# Nanobody mutations against a Peniophora YCII-related protein

A helical lysine, flanked by acidic and hydrophobic residues, stood at the heart of the site modelled on this YCII-related domain-containing protein from an unclassified Peniophora. All structures and binding outcomes below were computed, and none was measured.

Target sequence: MSAGAANLTSATTPSVKHKFVVWAPDQVDALTRRLSVREAHLKGAGQLKEKGILLYGGATLTPESIAAIQPSEKKMTGSMLLYEAESIDVIREIIEKDVYYVNNVWDTGKIVIAPFVGAMPWPAN

Starting nanobody: DVQLQASGGGSVQAGGSLRLSCVASQNILTLRGMGWYRQVPGSQRERVALISKFGPKYAGSVEGRFTISRDNAKNSIYLQMNNLKPEDSAVYYCRAITDDLYWGQGTQVTVSS

Predicted starting complex, target first:
């Protein structure tokens, strides 16, 4: 540990951040409910992305949705999210206030939050 | 900023009933949701019931025995707890959800055999 106490502004200390993956399957028959609050969910996700906390996210689909031509034919079944934060408790709080959590779009008993380490560079946009 | 005042805890024999109340400092219709959580010392806090505009959801261990409700005029939620069991003994916390999370004070529920 270097002498970080020698810095000129002791009020600003870099925090160590970690990556966390979240796997959040939906409740059975949640699609209509998911769609009804999706705009609010995406707004919240956008704010977290702007802050650098949400790194990536998306909806899982039924396998049949891969062949769907129309967007309305794609059936969402859950969320996959990648976060960066100081601790798992921060991620837990983010998840617990999400409209998908609060409105039981996600099956809250099946949500998995795990620390994550990447094995390869992030894909290009 | 949401302030929450929970009440109604106490001691009861197994098979008995209790009703918890939680009063919020602002209009509960503007909240994303409200709920009840419980904690036994040395364990993680668990969600018991949550109510949103799409209605209530319950933990499996209390479904059919507990009922969450709200009274918009009194800015309150309630937890009616029937057929109480010793494993329901815990400190119960009211929670409010906006773009942030708020907790009330805990109220002790003790169910004796």
């Amino acid at each position: 540990m270097s002498a970080g106490a020698a810095n000129l502004t002791s009020a600003t200390t870099p925090s160590v951040k970690h990556k966390f993956v979240v796997w959040a399957p939906d409740q059975v028959d949640a699609l209509t409910r998911r769609l009804s609050v999706r705009e609010a969910h995406l707004k919240g996700a956008g704010q977290l992305k702007e802050k650098g906390i949400l790194l990536y996210g998306g909806a899982t689909l039924t396998p049949e949705s891969i062949a769907a031509i129309q967007p309305s034919e794609k059936k969402m079944t859950g969320s996959m999210l990648l976060y960066e934060a100081e601790s798992i408790d921060v991620i837990r709080e983010i998840i617990e206030k999400d409209v998908y959590y609060v409105n039981n779009v996600w099956d809250t008993g099946k949500i998995v939050i795990a620390p994550f380490v990447g094995a390869m560079p992030w894909p290009a946009n | 900023d949401v302030q929450l005042q929970a009440s109604g805890g106490g001691s009861v024999q197994a098979g008995g009933s209790l009703r918890l109340s939680c009063v919020a400092s602002q209009n509960i219709l503007t909240l994303r949701g409200m709920g009840w959580y419980r904690q036994v010392p040395g364990s993680q806090r668990e969600r018991v019931a949550l109510i949103s505009k799409f209605g209530p959801k319950y933990a499996g261990s209390v479904e059919g025995r507990f009922t969450i409700s709200r009274d918009n005029a009194k800015n309150s939620i309630y937890l009616q707890m029937n057929n109480l069991k010793p494993e329901d003994s815990a400190v119960y916390y009211c929670r409010a959800i906006t773009d942030d999370l708020y907790w009330g004070q805990g109220t002790q529920v003790t169910v004796s055999s």

Numbering is sequential along each chain and follows no antibody scheme. Target residues are labelled as such, and all others belong to the nanobody. Each trial was compared with the parent sequence, the best design up to that point.

## 1. R32K and I97L

Arg32 in CDR1 hydrogen-bonded to the backbone of target Lys97 and lay against target Val99, while Ile97 in CDR3 contacted target Lys97 and Val102. With R32K and I97L introduced, predicted binding was severely impaired. No reliable pose emerged. Arginine's reach or isoleucine's shape may have mattered, but the two were not separated.

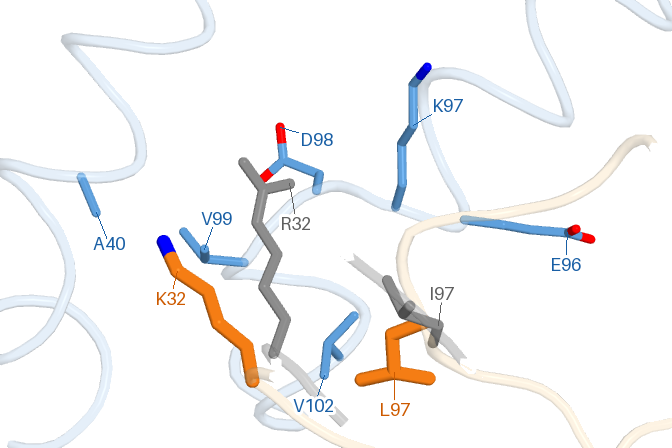
R32K and I97L overlaid on the parent pose near target Lys97, Val99 and Val102, with old side chains gray, new ones orange and target residues blue. The close-ups each come from a single predicted structure, whose polar contacts are dashed; the text goes by what most predictions agree on, which may be fewer bonds.

## 2. S52P and K57S

In CDR2, Ser52 touched target Val102 and hydrogen-bonded to target Asn103, and Lys57 rested on target Asn104. In the S52P/K57S variant, predicted recognition was poorer than in the parent sequence. Its placement was uncertain. Proline lacks serine's hydroxyl and serine lacks lysine's length, so either could have contributed.

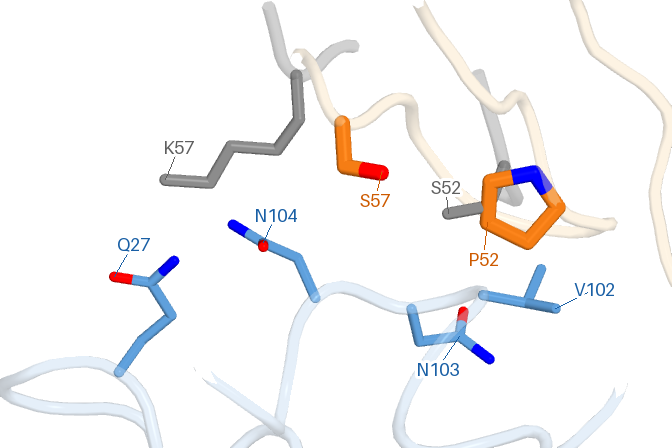
S52P and K57S beside target Val102, Asn103 and Asn104.

## 3. F54Y, D99T and L101K

Phe54 in CDR2 lay against target Arg33, Val37 and Asn103. In CDR3, the Asp99 backbone hydrogen-bonded to target Lys97, and Leu101 contacted target Glu93 and Lys97. The F54Y/D99T/L101K variant was predicted to lose much affinity. It had no dependable pose, leaving the cause unresolved.

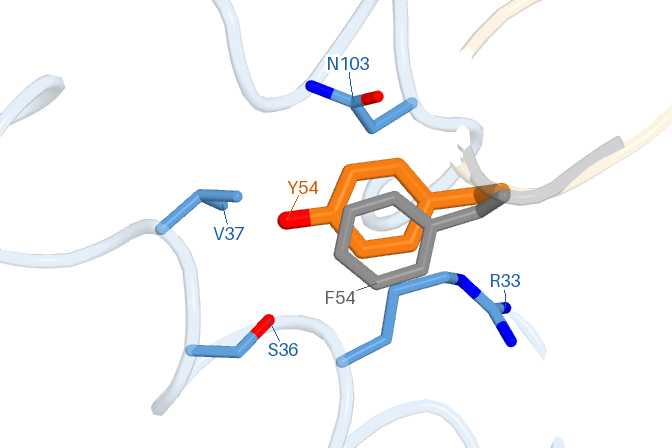
F54Y overlaid on the parent pose near target Arg33, Val37 and Asn103.

## 4. L50V

Leu50 in CDR2 packed against target Val102. Introducing L50V greatly impaired predicted binding. The complex could not be modelled with confidence, and the shorter valine may have failed to reach its hydrophobic partner.

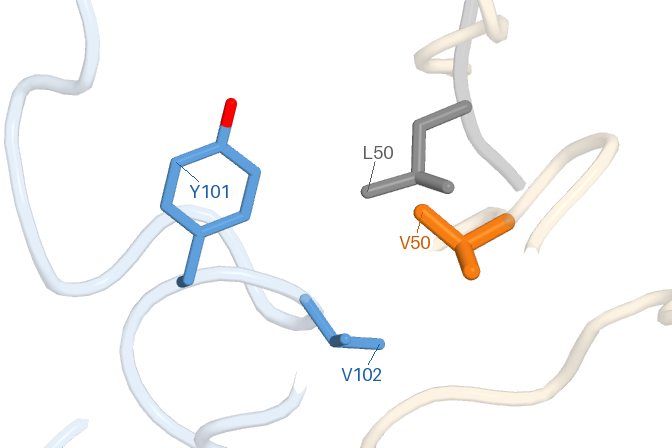
L50V beside target Tyr101 and Val102.

## 5. L50M and D100Q

Leu50 contacted target Val102, and Asp100 in CDR3 formed a salt bridge with target Lys97. In the L50M/D100Q variant, predicted recognition improved, and both mutations were carried forward. Met50 preserved the hydrophobic contact, whereas Gln100 only grazed the lysine. The salt bridge thus seemed dispensable, although the contacts did not explain the gain.

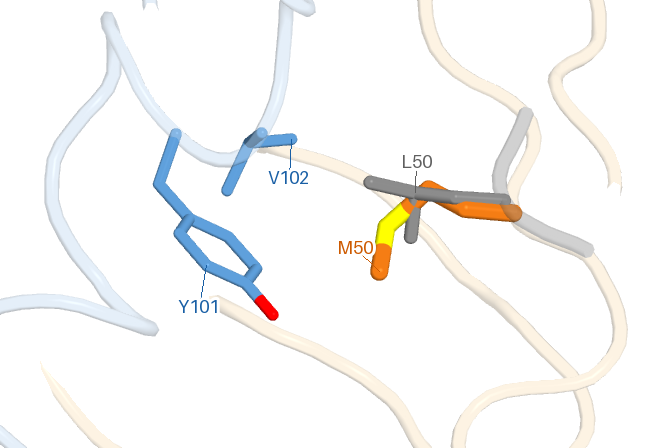
L50M beside target Tyr101 and Val102.

## 6. K57H

Lys57 rested on target Asn104. The K57H variant was predicted to gain affinity and became the parent sequence. His57 kept that contact and added a hydrogen bond to the backbone of target Val102. The compact ring probably held a polar nitrogen at a suitable distance from the main chain.

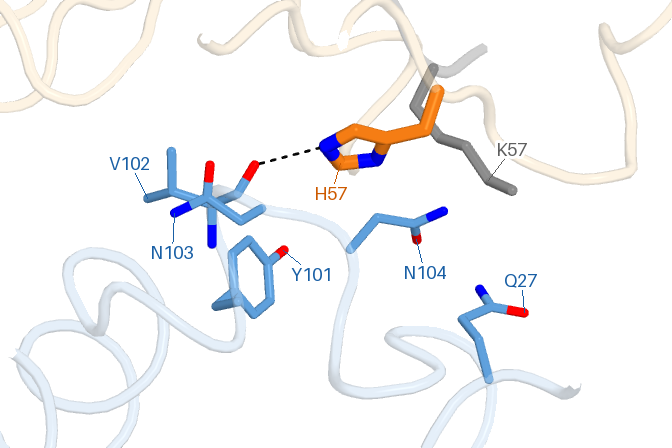
K57H beside target Tyr101, Val102 and Asn104.

## 7. M50L, R95S and L101R

Met50 by now only brushed target Val102. In CDR3, Arg95 formed a salt bridge with target Glu96, and Leu101 contacted target Glu93 and Lys97. With M50L, R95S and L101R introduced, predicted binding improved greatly, and all three were retained.

Ser95 made no stable contact, but Arg101 formed salt bridges with both target Glu93 and Glu96, and Leu50 settled against target Tyr101. New hydrogen bonds joined framework Tyr37 to target Glu96, framework Arg47 to target Tyr101, and His57 to that tyrosine's backbone. A positive charge may have served the acidic pair better from position 101, though no mutation was isolated.

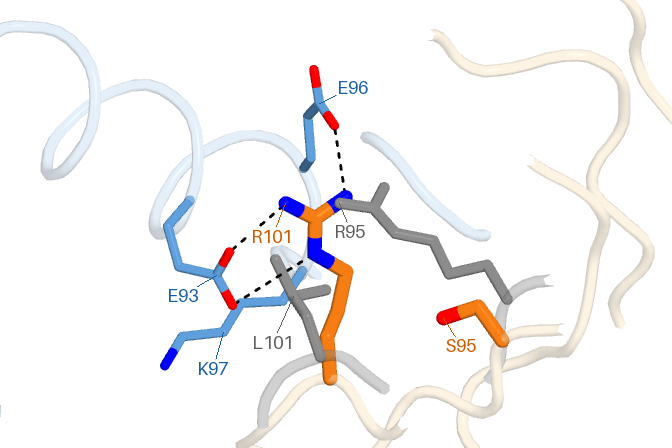
L101R and R95S beside target Glu93, Glu96 and Lys97.

## 8. L50H

Leu50 lay against target Tyr101. In the L50H variant, predicted recognition was far poorer. His50 hydrogen-bonded to the backbone of target Val102, and Arg47 shifted from the target Tyr101 side chain to its backbone and to target Asn104. Tyr37 lost target Glu96, and Arg32 left target Val99. New polar contacts apparently could not replace hydrophobic packing here.

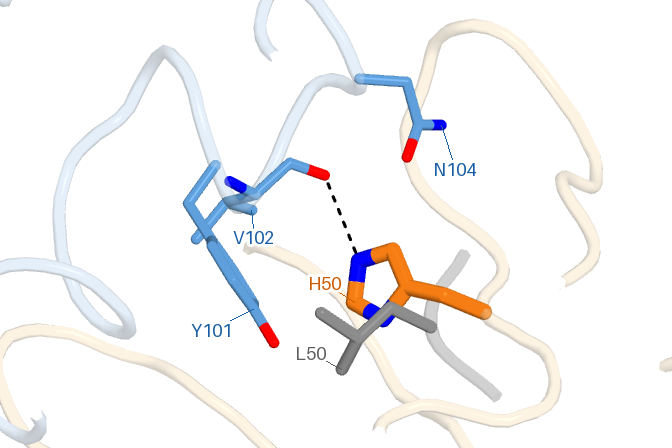
L50H beside target Tyr101, Val102 and Asn104.

## 9. F54M, D99E and R101Y

Phe54 contacted target Arg33, Val37 and Asn103, the Asp99 backbone bonded to target Lys97, and Arg101 bridged target Glu93 and Glu96. The F54M/D99E/R101Y variant was predicted to lose much affinity. Met54 missed target Val37, while Glu99 kept the backbone bond. The new tyrosine reached the target Glu96 backbone but could form no salt bridges, and the hydrogen bonds gained in trial 7 disappeared. Loss of the positive charge was a plausible cause.

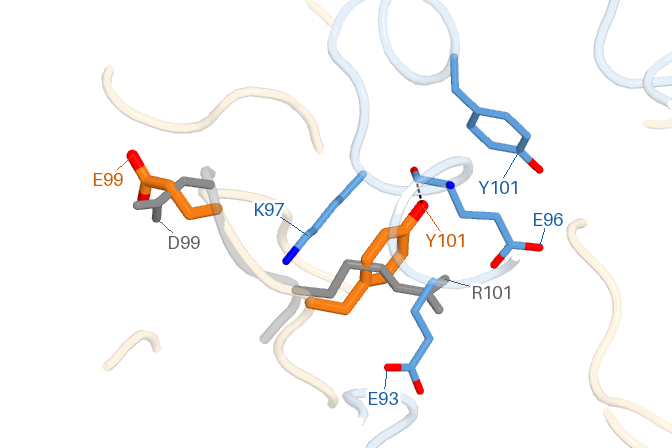
R101Y and D99E beside target Glu93, Glu96 and Lys97.

## 10. L50I and I97T

Leu50 contacted target Tyr101, and Ile97 contacted target Lys97 and Val102. Introducing L50I and I97T left predicted binding about the same, and neither was kept. Ile50 touched both target Tyr101 and Val102, and Thr97 retained isoleucine's partners, although Tyr37 lost its bond to target Glu96. Similar bulk at 50 and conserved β-branching at 97 may have preserved the fit.

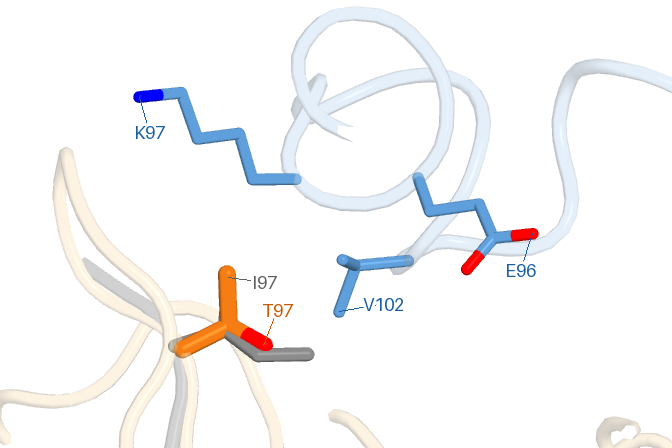
I97T beside target Glu96, Lys97 and Val102.

## 11. P56K and R101L

Pro56 in CDR2 skimmed target Asn104, and Arg101 paired with target Glu93 and Glu96. In the P56K/R101L variant, predicted recognition was much poorer. Lys56 found no lasting partner, and Leu101 merely packed against target Glu93. Tyr37 and Arg47 lost their bonds to target Glu96 and Tyr101. This again suggested a role for the salt bridges, though replacing proline could also have altered CDR2.

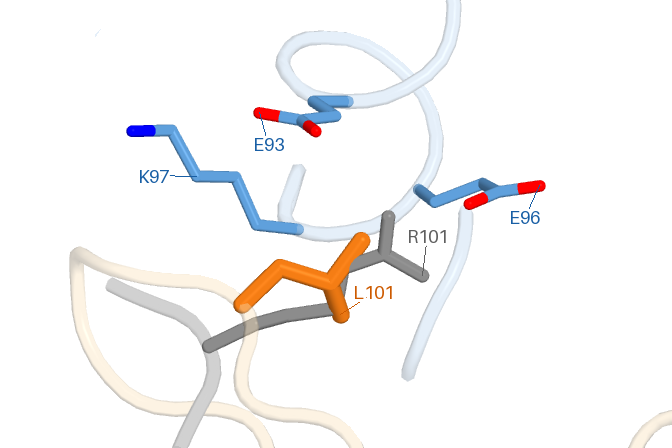
R101L beside target Glu93, Glu96 and Lys97.

## 12. H57Q

His57 hydrogen-bonded to the backbone of target Tyr101 and Val102 and rested on target Asn104. The H57Q variant was predicted to lose affinity. Gln57 bonded to the target Tyr101 backbone and Asn104, Ser52 took over the bond to target Val102, and Asp99 lost target Lys97. The flexible amide perhaps fixed this region less well than the ring.

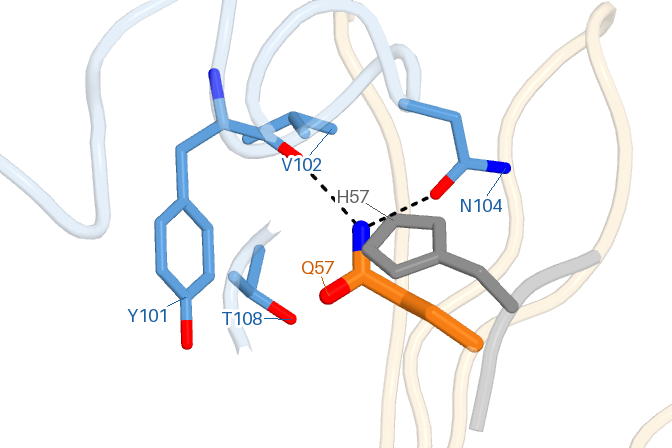
H57Q beside target Tyr101, Val102 and Asn104.

## 13. F54Y and R101E

Phe54 lay against target Arg33, Val37 and Asn103, and Arg101 engaged target Glu93 and Glu96. With F54Y and R101E introduced, predicted binding was strongly impaired. No trustworthy pose was obtained. A glutamate facing the acidic pair was probably repelled, although the added hydroxyl at 54 may have contributed.

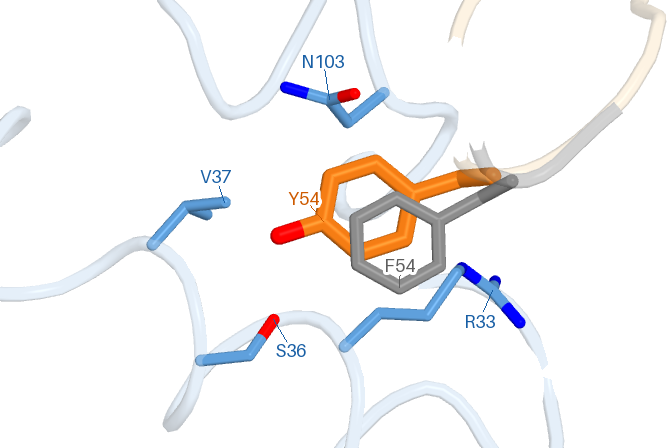
F54Y overlaid on the parent pose near target Arg33, Val37 and Asn103.

## 14. H57R

His57 bonded to the backbone of target Tyr101 and Val102, next to target Asn104. In the H57R variant, predicted recognition was far poorer. Arg57 bonded to the target Tyr101 backbone and Asn104 but not to target Val102. Tyr37 lost target Glu96, and Arg47 no longer packed against target Tyr101. The longer side chain may have disturbed these framework contacts.

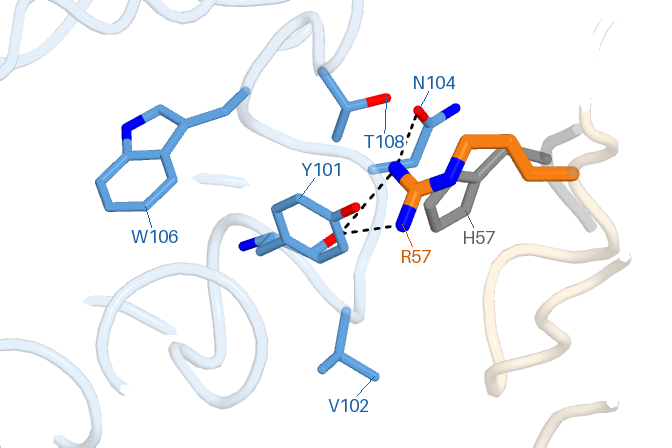
H57R beside target Tyr101, Val102 and Asn104.

## 15. R32F

Arg32 hydrogen-bonded to the target Lys97 backbone and contacted target Val99. The R32F variant was predicted to lose affinity. Phe32 still touched the valine but could not donate the hydrogen bond, and the link from Tyr37 to target Glu96 also vanished. Packing alone seemed insufficient at this position.

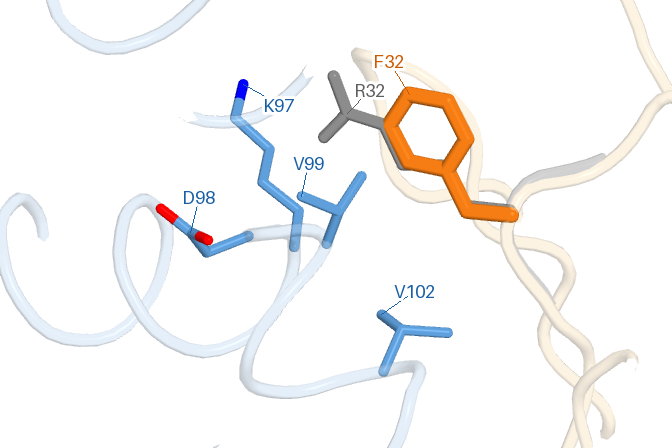
R32F beside target Lys97, Asp98 and Val99.

## 16. R32Y, F54D and D99Y

Arg32 and the Asp99 backbone both bonded to target Lys97, while Phe54 covered target Arg33, Val37 and Asn103. Introducing R32Y, F54D and D99Y severely impaired predicted binding. The variant could not be placed reliably. Removing the arginine or putting a charge against target Val37 could each have been costly.

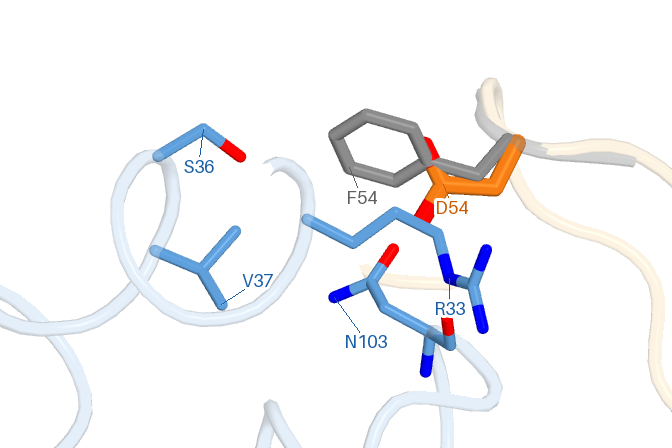
F54D overlaid on the parent pose near target Arg33, Val37 and Asn103.

## 17. Q100A

Gln100 made only glancing contact with target Lys97. In the Q100A variant, predicted recognition roughly equalled that of the parent sequence, which was retained. Ala100 was just as peripheral, suggesting that this side chain contributed little.

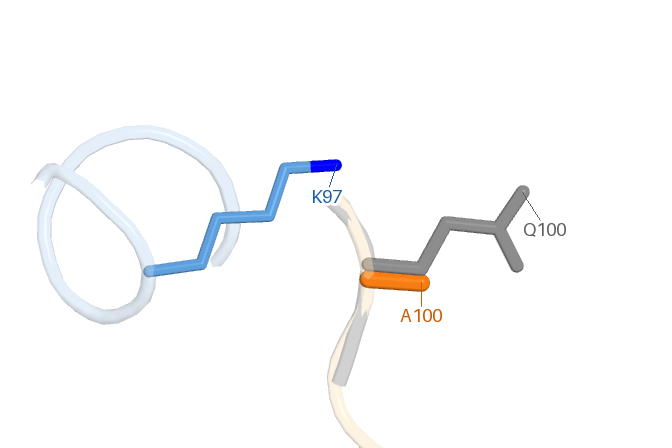
Q100A beside target Lys97.

## 18. F54M

Phe54 contacted target Arg33, Val37 and Asn103. The F54M variant was predicted to keep about the same affinity and was not adopted. Met54 reached the same residues, although Ser52 lost its packing against target Val102 and Asn103. Hydrophobic bulk apparently sufficed without a ring, so F54M alone was unlikely to explain trial 9.

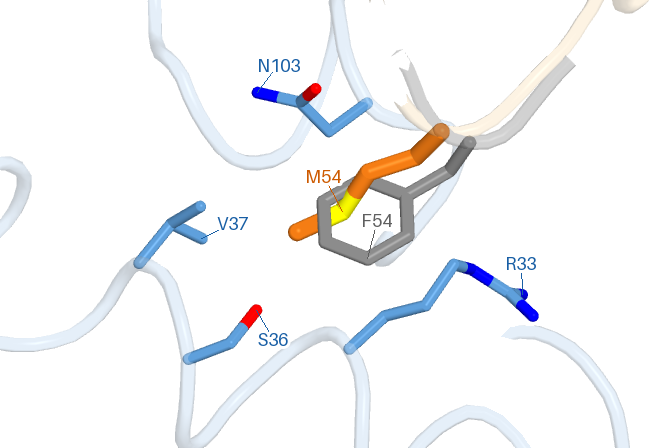
F54M beside target Arg33, Val37 and Asn103.

## 19. L50I, P56Y and R101S

Leu50 lay against target Tyr101, Pro56 grazed target Asn104, and Arg101 bridged target Glu93 and Glu96. With L50I, P56Y and R101S introduced, predicted binding was greatly impaired. No convincing pose resulted. Because L50I had been tolerated in trial 10, the lost charge or the replaced proline was the likelier cause.

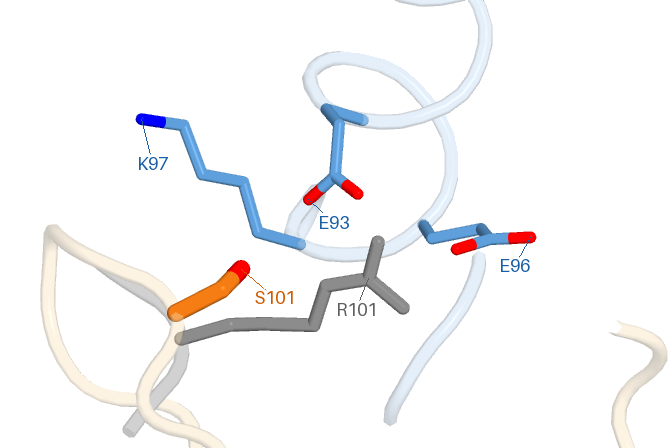
R101S beside target Glu93, Glu96 and Lys97.

## Best design and preferences of the site

The best design came from trial 7 and carried K57H, R95S, D100Q and L101R, with position 50 restored to leucine. Its interface was modelled with confidence, and its predicted binding was far better than that of the starting nanobody.

Final sequence: DVQLQASGGGSVQAGGSLRLSCVASQNILTLRGMGWYRQVPGSQRERVALISKFGPHYAGSVEGRFTISRDNAKNSIYLQMNNLKPEDSAVYYCSAITDQRYWGQGTQVTVSS

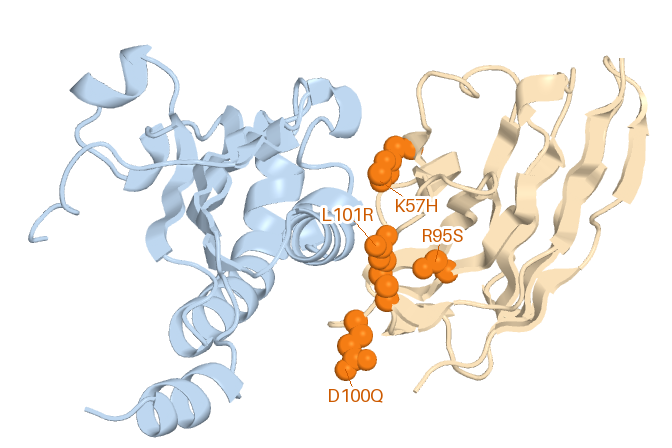
The whole final complex, with the target pale blue, the nanobody pale orange and side chains differing from the start as orange spheres.

The predictions favored arginine at 101, facing target Glu93 and Glu96. Every later variant that replaced it fared far worse, though each also carried other mutations. They also favored histidine at 57 against the backbone of target Tyr101 and Val102, and arginine at 32 against the target Lys97 backbone. Framework Tyr37, Gln44 and Arg47, bonding to target Glu96, Arg92 and Tyr101 respectively, were never varied, and Ser52, bonding to target Asn103, was never varied alone.

Hydrophobic positions allowed some latitude: leucine, methionine or isoleucine at 50 near target Tyr101 and Val102, and phenylalanine or methionine at 54 against target Arg33 and Val37. Position 97 accepted threonine alongside L50I, and position 100 needed no charge. The predictions argued against valine or histidine at 50, phenylalanine at 32, lysine, glutamine or arginine at 57, and neutral or acidic residues at 101.